A minibinder against a Bacillaceae prolyl-tRNA synthetase

The most distinctive residue of this site is a tryptophan, the only one in the target sequence: a broad, flat aromatic side chain on a helix, with basic residues close by. The target is prolyl-tRNA synthetase from Bacillaceae, the enzyme that attaches proline to its tRNA, and the chain used here may be only one domain of it. The rest of the site is mixed. Helices contribute acidic and polar side chains, a loop carries a glutamine and a glycine, and neighboring strands supply a lysine and a tyrosine.

Target sequence: MPKNEYLNGRKTVGKEEIQPAIIEFMRQKGEGVEVSHEEISDFIYNKFGIRFGEINNVMWGLRKDDKRVVKGKQGYSKLVE

The binder was a helical minibinder of 92 residues.

Starting binder sequence: SLYRKRLNELSEEVFDKILELLSKFGPDKEDEIANIIGQYSNDIADAILKGSGKLSTLASNLADDIAKEAGVSAQDVLNIINKVVDELIKSQ

This is the structural model for those sequences.
């Protein structure tokens, strides 16, 4: 997981907090619903004050770590439980 | 914005296609290679969409970084990156 930044850069949030938050956000959208990586990035920024420089790597890593998260159309992922 | 959405979609396509082709340099380095590609994919996508002259430098720098990490020929990596970039330019 890439290093995360606050709005003011004081706190680090690791993947053990980020990945479950993404999964819950996607779950709230609905099973099989395609969720854009742009929207996921905005969600994490709103929740944790963190901008990913590499949302593609973050989502690739999440899909690798949790097979319920799968690739959707380009720039999207979906949760299949 | 429409530009930001298009940029993010293309950036993932750059990431995915380059990683898919470069995974053959060894599964032991896939995580490291993915991390390196992720550092460039947004800038490469932006350069494709804008027709920027920075594109060749971005591709060369990415190839150099991957070649150092994987212990492989920078030219071999660059050829693969250029193939993906050329394909994506044509699809725009």
């Amino acid at each position: 997981m890439p290093k995360n930044e606050y709005l003011n850069g004081r706190k680090t949030v690791g993947k053990e907090e980020i990945q479950p938050a993404i999964i819950e956000f996607m779950r709230q959208k609905g099973e099989g619903v395609e969720v854009s990586h742009e929207e996921i990035s905005d969600f994490i920024y709103n929740k944790f004050g963190i901008r990913f420089g590499e949302i593609n790597n973050v989502m690739w890593g999440l899909r690798k770590d949790d097979k319920r998260v799968v690739k959707g159309k380009q720039g999207y992922s979906k949760l299949v439980e | 914005s429409l530009y930001r959405k298009r940029l993010n979609e293309l950036s993932e396509e750059v990431f995915d296609k380059i990683l898919e082709l470069l995974s053959k340099f060894g599964p032991d380095k896939e995580d490291e290679i993915a991390n390196i590609i992720g550092q460039y994919s947004n800038d490469i996508a932006d350069a494709i969409l804008k027709g920027s002259g920075k594109l060749s430098t971005l591709a060369s720098n990415l190839a150099d970084d991957i070649a150092k990490e994987a212990g492989v020929s920078a030219q071999d990596v660059l050829n693969i990156i250029n193939k993906v970039v050329d394909e994506l330019i044509k699809s725009q």

The tryptophan is Trp60 of the target, and the basic residues beside it are Arg63 and Lys64. Structures and rankings alike came from computation, and no experiment stands behind any of them. The starting binder had no reliably predicted placement on the target, so at first there were no trustworthy contacts to reason from. Each mutant below was compared with the best design up to that point, the incumbent.

The first mutant carried two changes in the binder's second helix, A34S and G38H. Engagement of the target by this double mutant was predicted to wane, by a clear but not extreme margin, and the starting binder remained the incumbent. Serine adds a small hydroxyl at position 34, while histidine puts a sizeable ring where glycine had no side chain at all. Neither the old pair nor the new one could be placed with confidence against the target, so the contacts do not explain the result, and the two changes cannot be separated.

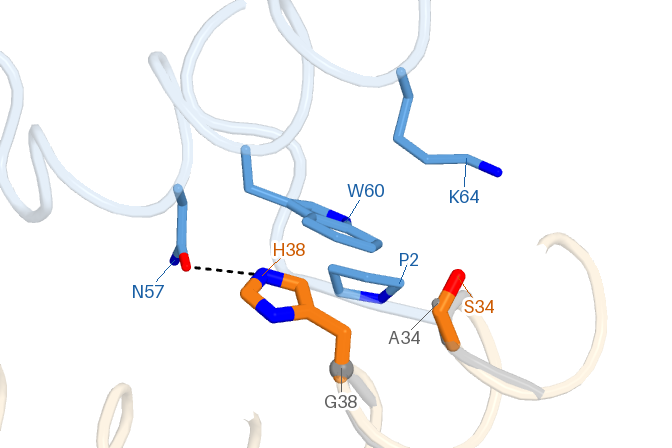
Close-up of G38H and A34S with the old binder laid onto the new pose, old side chains in gray, new ones in orange, and the target's Pro2, Asn57, Trp60 and Lys64 in blue. Each close-up shows one of several predicted models, with close polar atoms joined by dashes; a bond that most other predictions lack is treated as absent in the text.

The next mutant made one change in the first helix, K5Y. Against the incumbent, K5Y was likely to win on binding, and by a large margin, so it was carried forward. Lys5 had no dependable position. Tyr5 lay against the target's Tyr76, and the binder as a whole now had a confident predicted placement. A plausible reason is that an aromatic ring suits an aromatic neighbor better than a flexible, charged lysine does.

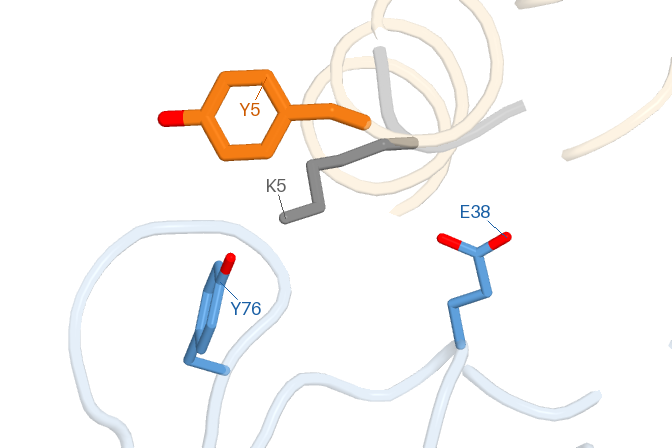
Close-up of K5Y with the target's Glu38 and Tyr76.

With a placement to work from, the following mutant changed the second helix at S41A. Versus the incumbent, it was probably much the weaker binder, and it was set aside. The binder's Ser41 had hydrogen-bonded to the target's Asn56, whereas Ala41 came with no reliable placement. Alanine lacks the hydroxyl and cannot make that bond through its side chain, which probably accounts for at least part of the loss.

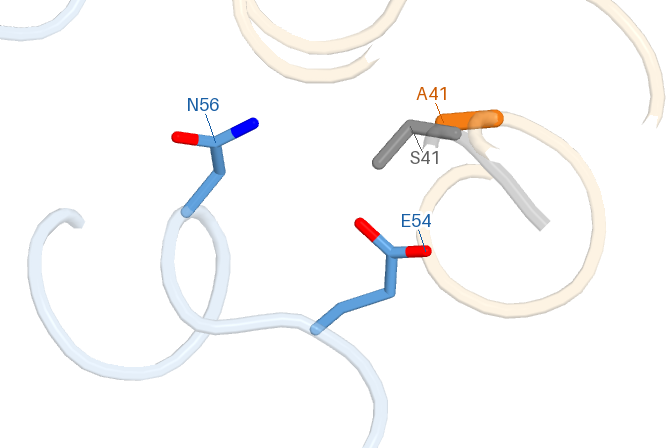
Close-up of S41A with the target's Glu54 and Asn56.

E30Y came next, also in the second helix. Where it was made, the binder's affinity was predicted to slip badly, and the incumbent stood. Glu30 had rested against the target's Trp60, but Tyr30 could not be placed with confidence. One might expect a second aromatic ring to please a tryptophan. The change also removes a negative charge from a neighborhood containing the target's Arg63 and Lys64, however, and that may have mattered more.

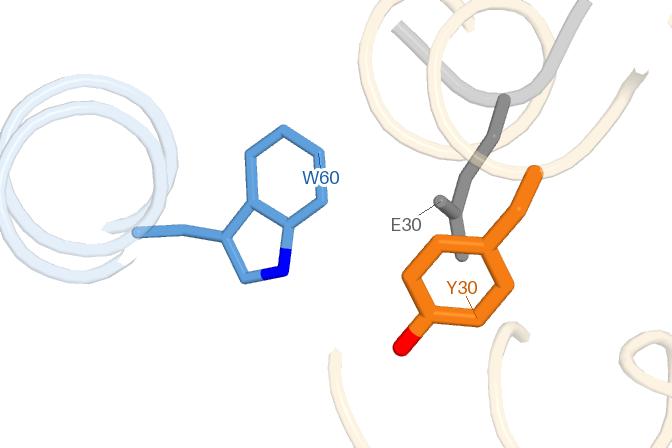
Close-up of E30Y with the target's Trp60.

The second helix was changed again with N35D. This form of the binder was predicted to grip the target far less tightly, and it was not kept. Asn35 had hydrogen-bonded to the target's Asn57, and Asp35 made only fleeting contact there. Elsewhere, the binder's Tyr5 moved from the target's Tyr76 to its Glu38. The binder's Asn8 gave up its contacts with Glu38 for hydrogen bonds to Asn56, made by both its backbone and its side chain. Aspartate is close to asparagine in size but has no amide, so the likely lesson is that the amide itself was useful.

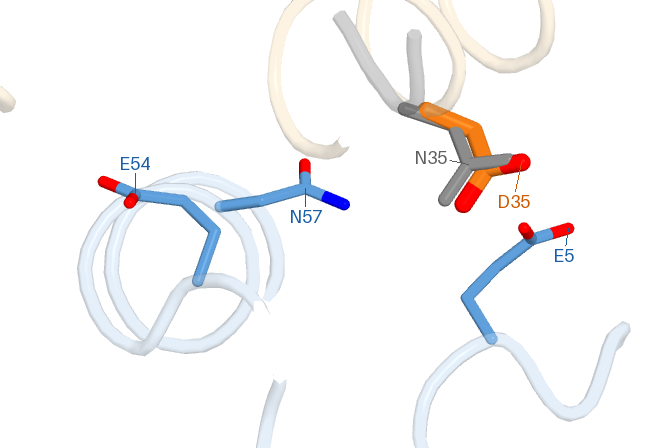
Close-up of N35D with the target's Glu5, Glu54 and Asn57.

Two changes in the first helix followed together, S11N and E13Q. They were predicted to leave the binder a much weaker one, and the incumbent was retained. Ser11 had hydrogen-bonded to the target's Asn56 through both its backbone and its side chain, while Glu13 had lain against Gln74. Neither replacement had a dependable placement. Asparagine is bulkier than serine and may have crowded a close contact, but the two changes were never separated, so neither can be blamed alone.

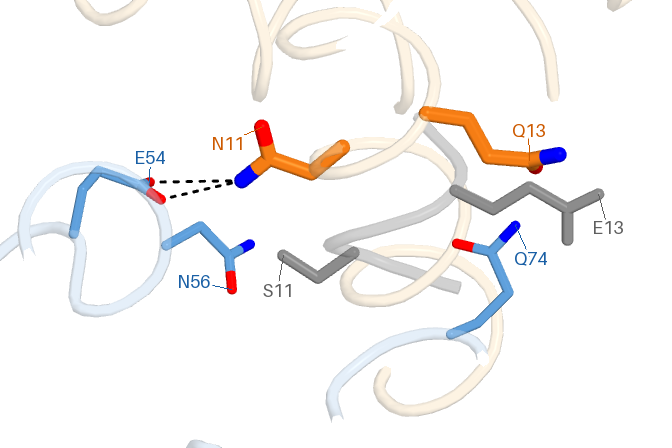
Close-up of S11N and E13Q with the target's Glu54, Asn56 and Gln74.

Position 30 was then changed to a greasy side chain, E30L. Engagement of the target by this mutant was predicted to wane sharply, and it was dropped. Leu30 still sat against the target's Trp60, just as Glu30 had, so that contact alone was not enough. Other contacts went missing: the binder's Tyr5 left Tyr76, the side chain of Asn8 lost its hydrogen bond to the backbone of Glu38, and Glu12 lost one to Gln74. As with tyrosine at this position, the missing negative charge is a reasonable suspect.

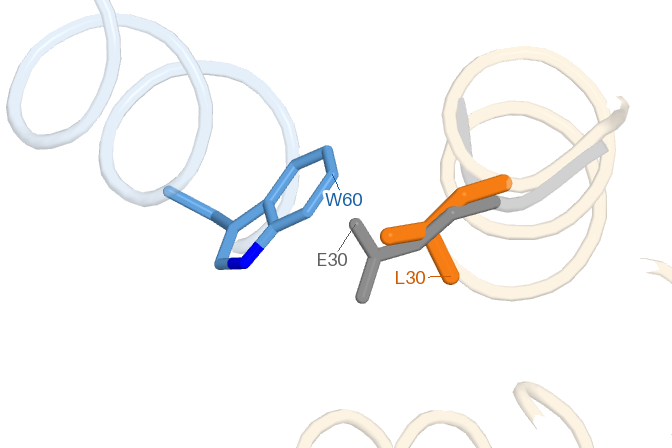
Close-up of E30L with the target's Trp60.

In the first helix, the next change was L19F. Against the incumbent, it was likely to lose on binding by a wide margin, and the incumbent stayed. Leu19 had packed against the target's Trp60, but Phe19 gave no reliable placement. Although phenylalanine is also hydrophobic, it is larger and more rigid than leucine, and probably did not fit the same space.

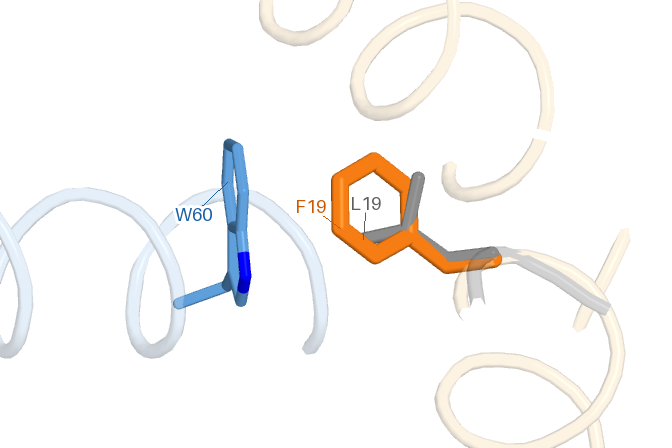
Close-up of L19F, with the mutant laid onto the earlier design's pose, and the target's Trp60.

Another double mutant combined E12Q in the first helix with N35F in the second. Versus the incumbent, it was probably a far weaker binder, and it went no further. Glu12 had been the busiest residue of the interface. It formed salt bridges with the target's Arg63 and Lys71, its side chain hydrogen-bonded to Gln74 and to the backbone of Gly75, its own backbone hydrogen-bonded to Gln74, and it packed around Asn56, Gln74 and Gly75. Asn35 had kept its hydrogen bond to Asn57. Neither new residue could be placed with confidence. Glutamine removes the charge needed for salt bridges and phenylalanine removes the amide, so either change could have done harm.

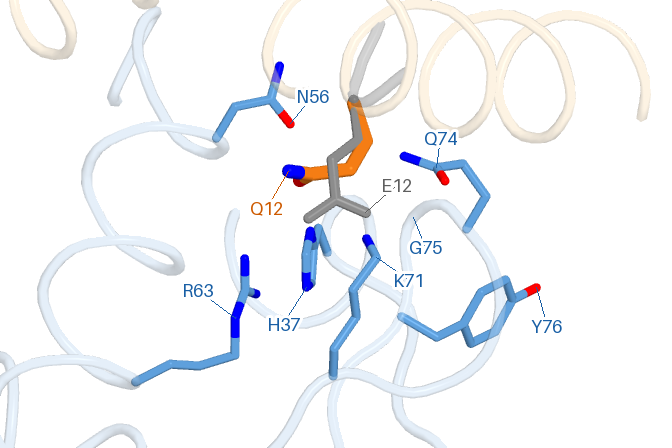
Close-up of E12Q, with the mutant laid onto the earlier design's pose, and the target's His37, Asn56, Arg63, Lys71, Gln74, Gly75 and Tyr76.

L19S and E30Q were then made together, one in each of the first two helices. Where this pair was made, the binder's affinity was predicted to slip heavily, and the incumbent survived. Both original residues had lain against the target's Trp60, and neither replacement had a trustworthy position. Serine offers little hydrophobic surface to a tryptophan, and glutamine keeps much of glutamate's size without its charge. The pair does not show which loss weighed more.

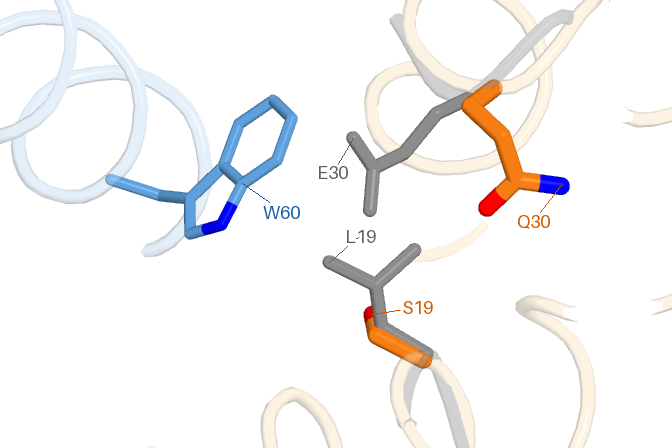
Close-up of L19S and E30Q, with the mutant laid onto the earlier design's pose, and the target's Trp60.

A gentler change at position 19 was L19V. This form of the binder was nonetheless predicted to grip the target far less tightly, and it was rejected. Val19 still touched the target's Trp60. Farther along, the binder's Arg4 lost its salt bridge with Asp42, Tyr5 lost its contact with Tyr76, and the side chain of Asn8 lost its hydrogen bond to the backbone of Glu38. Valine is shorter than leucine, so it may have filled the space beside the tryptophan less well.

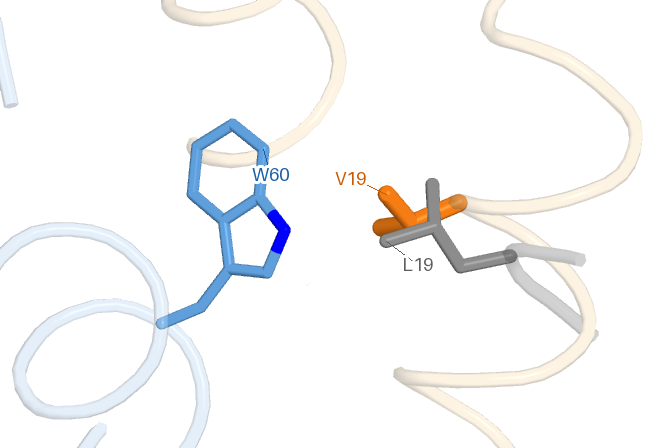
Close-up of L19V with the target's Trp60.

The first helix was changed next at N8F. It was predicted to leave the binder a stronger one, by a plain margin, and it became the new incumbent. The side chain of Asn8 had hydrogen-bonded to the backbones of the target's Glu38 and Gly75 and packed against both residues. Phe8 gave up those hydrogen bonds and settled among His37, Glu38, Ser41 and Ile55 of the target. The likely gain is hydrophobic: a large ring covers more surface, including the greasy side chain of Ile55.

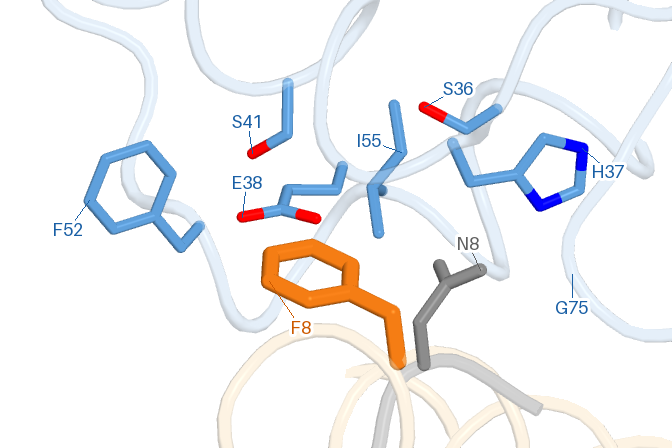
Close-up of N8F with the target's Ser36, His37, Glu38, Ser41, Phe52, Ile55 and Gly75.

On this new background came E12I. Engagement of the target by this mutant was predicted to wane severely, and the incumbent was kept. Glu12 had still been making its salt bridges with the target's Arg63 and Lys71 and its hydrogen bonds around Gln74 and Gly75, and Ile12 had no dependable placement. Isoleucine is uncharged and cannot answer those two basic residues, which is a sufficient reason to expect trouble here.

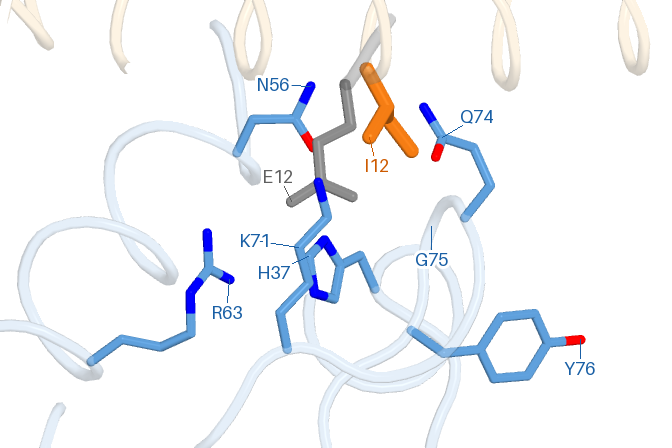
Close-up of E12I with the target's His37, Asn56, Arg63, Lys71, Gln74, Gly75 and Tyr76.

E13N and A34F were made together, in the first and second helices. Against the incumbent, the pair was likely to lose on binding by a large margin, and it was discarded. Glu13 had packed against the target's Gln74 and Ala34 against its Trp60, and both contacts disappeared along with any confident placement. Phenylalanine is much bigger than alanine and may have had no room beside the tryptophan, although the accompanying change leaves that unproven.

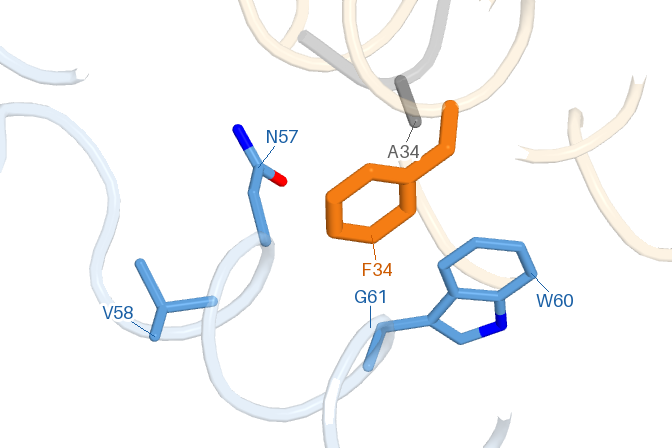
Close-up of A34F with the target's Asn57, Val58, Trp60 and Gly61.

The next mutant combined F8V with S41A. Versus the incumbent, it was probably much the weaker binder, and it was not adopted. Val8 kept contact with the target's His37 and Glu38 and gained a backbone hydrogen bond to Asn56, but lost Ser41 and Ile55. Ala41 had no lasting contact in place of Ser41's hydrogen bond to Asn56. The binder's Glu30 gained a salt bridge with Lys64, and Tyr5 shifted from Tyr76 to Glu38. Ser11 lost its backbone hydrogen bond to Asn56, and Glu12 lost one to Gln74. S41A alone had already been costly on the earlier background, so the share due to the smaller valine is unknown.

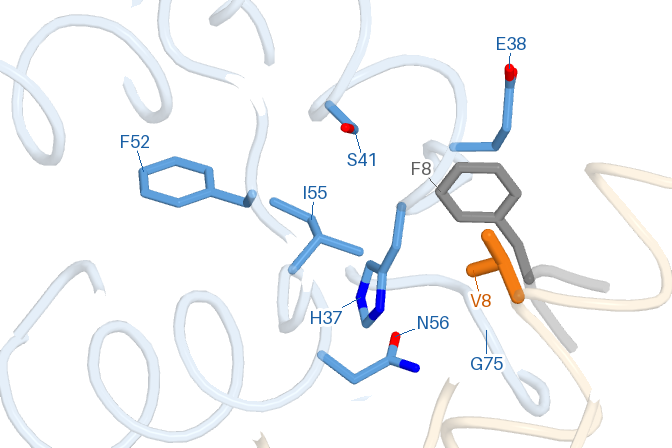
Close-up of F8V with the target's His37, Glu38, Ser41, Phe52, Ile55, Asn56 and Gly75.

D16N changed one more acidic residue of the first helix. Where it was made, the binder's affinity was predicted to slip a long way, and the incumbent remained. Asp16 had formed a salt bridge with the target's Lys71 and a hydrogen bond to Gln74, and Asn16 made only passing contact with either. The neighboring Glu12 also lost its backbone and side-chain hydrogen bonds to Gln74. Asparagine is nearly the same size as aspartate, which points to the lost charge as the probable cause.

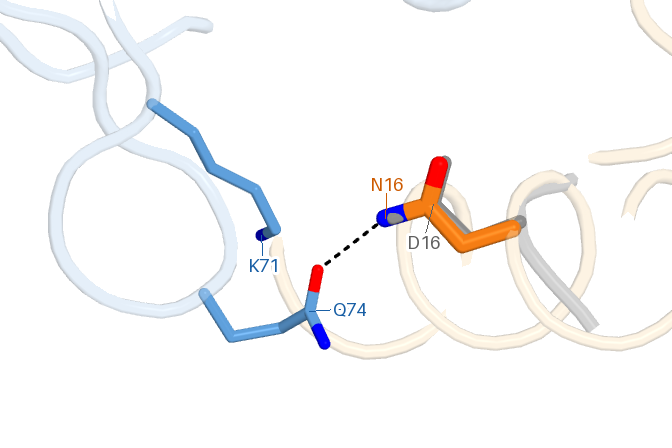
Close-up of D16N with the target's Lys71 and Gln74.

E9D and E12Q, both in the first helix, were tried as a pair. This form of the binder was predicted to grip the target far less tightly, and it was abandoned. Glu9 had packed against the target's Gln74, and Glu12 had held its network with Arg63, Lys71, Gln74 and Gly75. Neither new residue was placed reliably. Aspartate keeps the charge at position 9 but is shorter, while glutamine drops the charge at position 12. The latter looks the more serious loss, but the pair does not prove it.

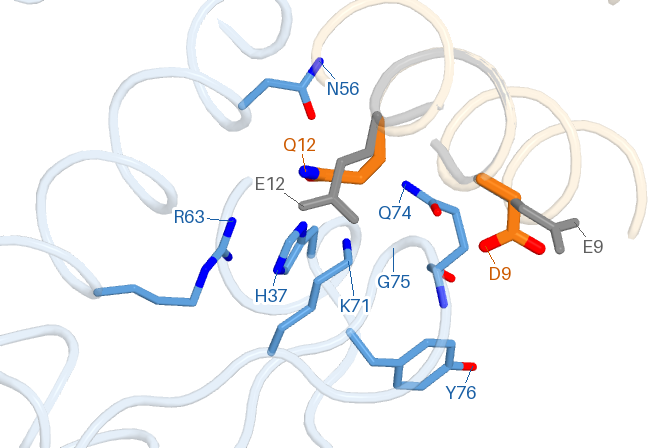
Close-up of E12Q and E9D, with the mutant laid onto the earlier design's pose, and the target's His37, Asn56, Arg63, Lys71, Gln74, Gly75 and Tyr76.

Another pair joined E12D in the first helix to D65K in the third. Together they were predicted to leave the binder a stronger one, by a plain margin, and they were carried forward. Asp12 kept the salt bridge with the target's Lys71, the side-chain hydrogen bonds to Gln74 and to the backbone of Gly75, and its packing on Gly75. It gave up the salt bridge with Arg63, the packing on Asn56 and Gln74, and the backbone hydrogen bond to Gln74. Position 65 had no lasting contact with the target before or after. The binder's Glu30 gained a salt bridge with Lys64. That may have helped, but the contacts do not fully explain the improvement, and the two changes were not tested apart.

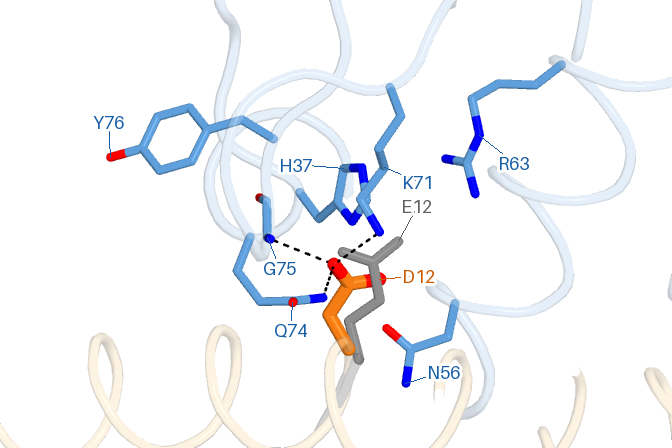
Close-up of E12D with the target's His37, Asn56, Arg63, Lys71, Gln74, Gly75 and Tyr76.

That last pair completed the best design of the run, which differs from the starting binder by K5Y, N8F, E12D and D65K. It was predicted to be far better than the start, with a confident interface.

Final binder sequence: SLYRYRLFELSDEVFDKILELLSKFGPDKEDEIANIIGQYSNDIADAILKGSGKLSTLASNLADKIAKEAGVSAQDVLNIINKVVDELIKSQ

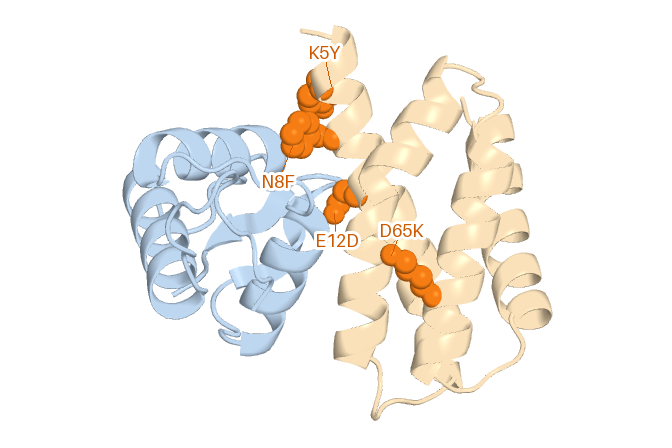
The whole final complex, with the target in pale blue, the binder in pale orange, and the side chains that differ from the start shown as orange spheres.

Taken together, the predictions favor a binder that brings two kinds of chemistry to this target. The first is hydrophobic and aromatic. Tyrosine at binder position 5 suits the target's Tyr76, and phenylalanine at position 8 suits the surface around His37, Glu38, Ser41 and Ile55. Leucine at position 19 suits Trp60, where smaller, larger and polar replacements all fared badly, the polar one only in company. Phe15 also packs against Trp60, as well as Asn56 and Asn57, but was never varied.

The second is negative charge facing the target's basic residues. Position 12 wants an acid for Lys71, and aspartate was accepted there alongside D65K. Position 16 wants aspartate, for Lys71 and Gln74. Position 30 wants glutamate, near Trp60 and Lys64. Asp31 pairs with Lys64 as well, and Arg4 supplies the opposite charge to Glu38 and Asp42, though neither was tested.

Small polar groups complete the fit: Ser41 for the target's Asn56 and Asn35 for its Asn57, with Ser11 probably serving Asn56 too. The predictions advise against neutralizing the acids at positions 12, 16 and 30, removing the hydroxyl at 41 or replacing the amide at 35. They also counsel caution about bulk at position 34 and changes at 9, 11 and 13, where the evidence comes only from paired changes.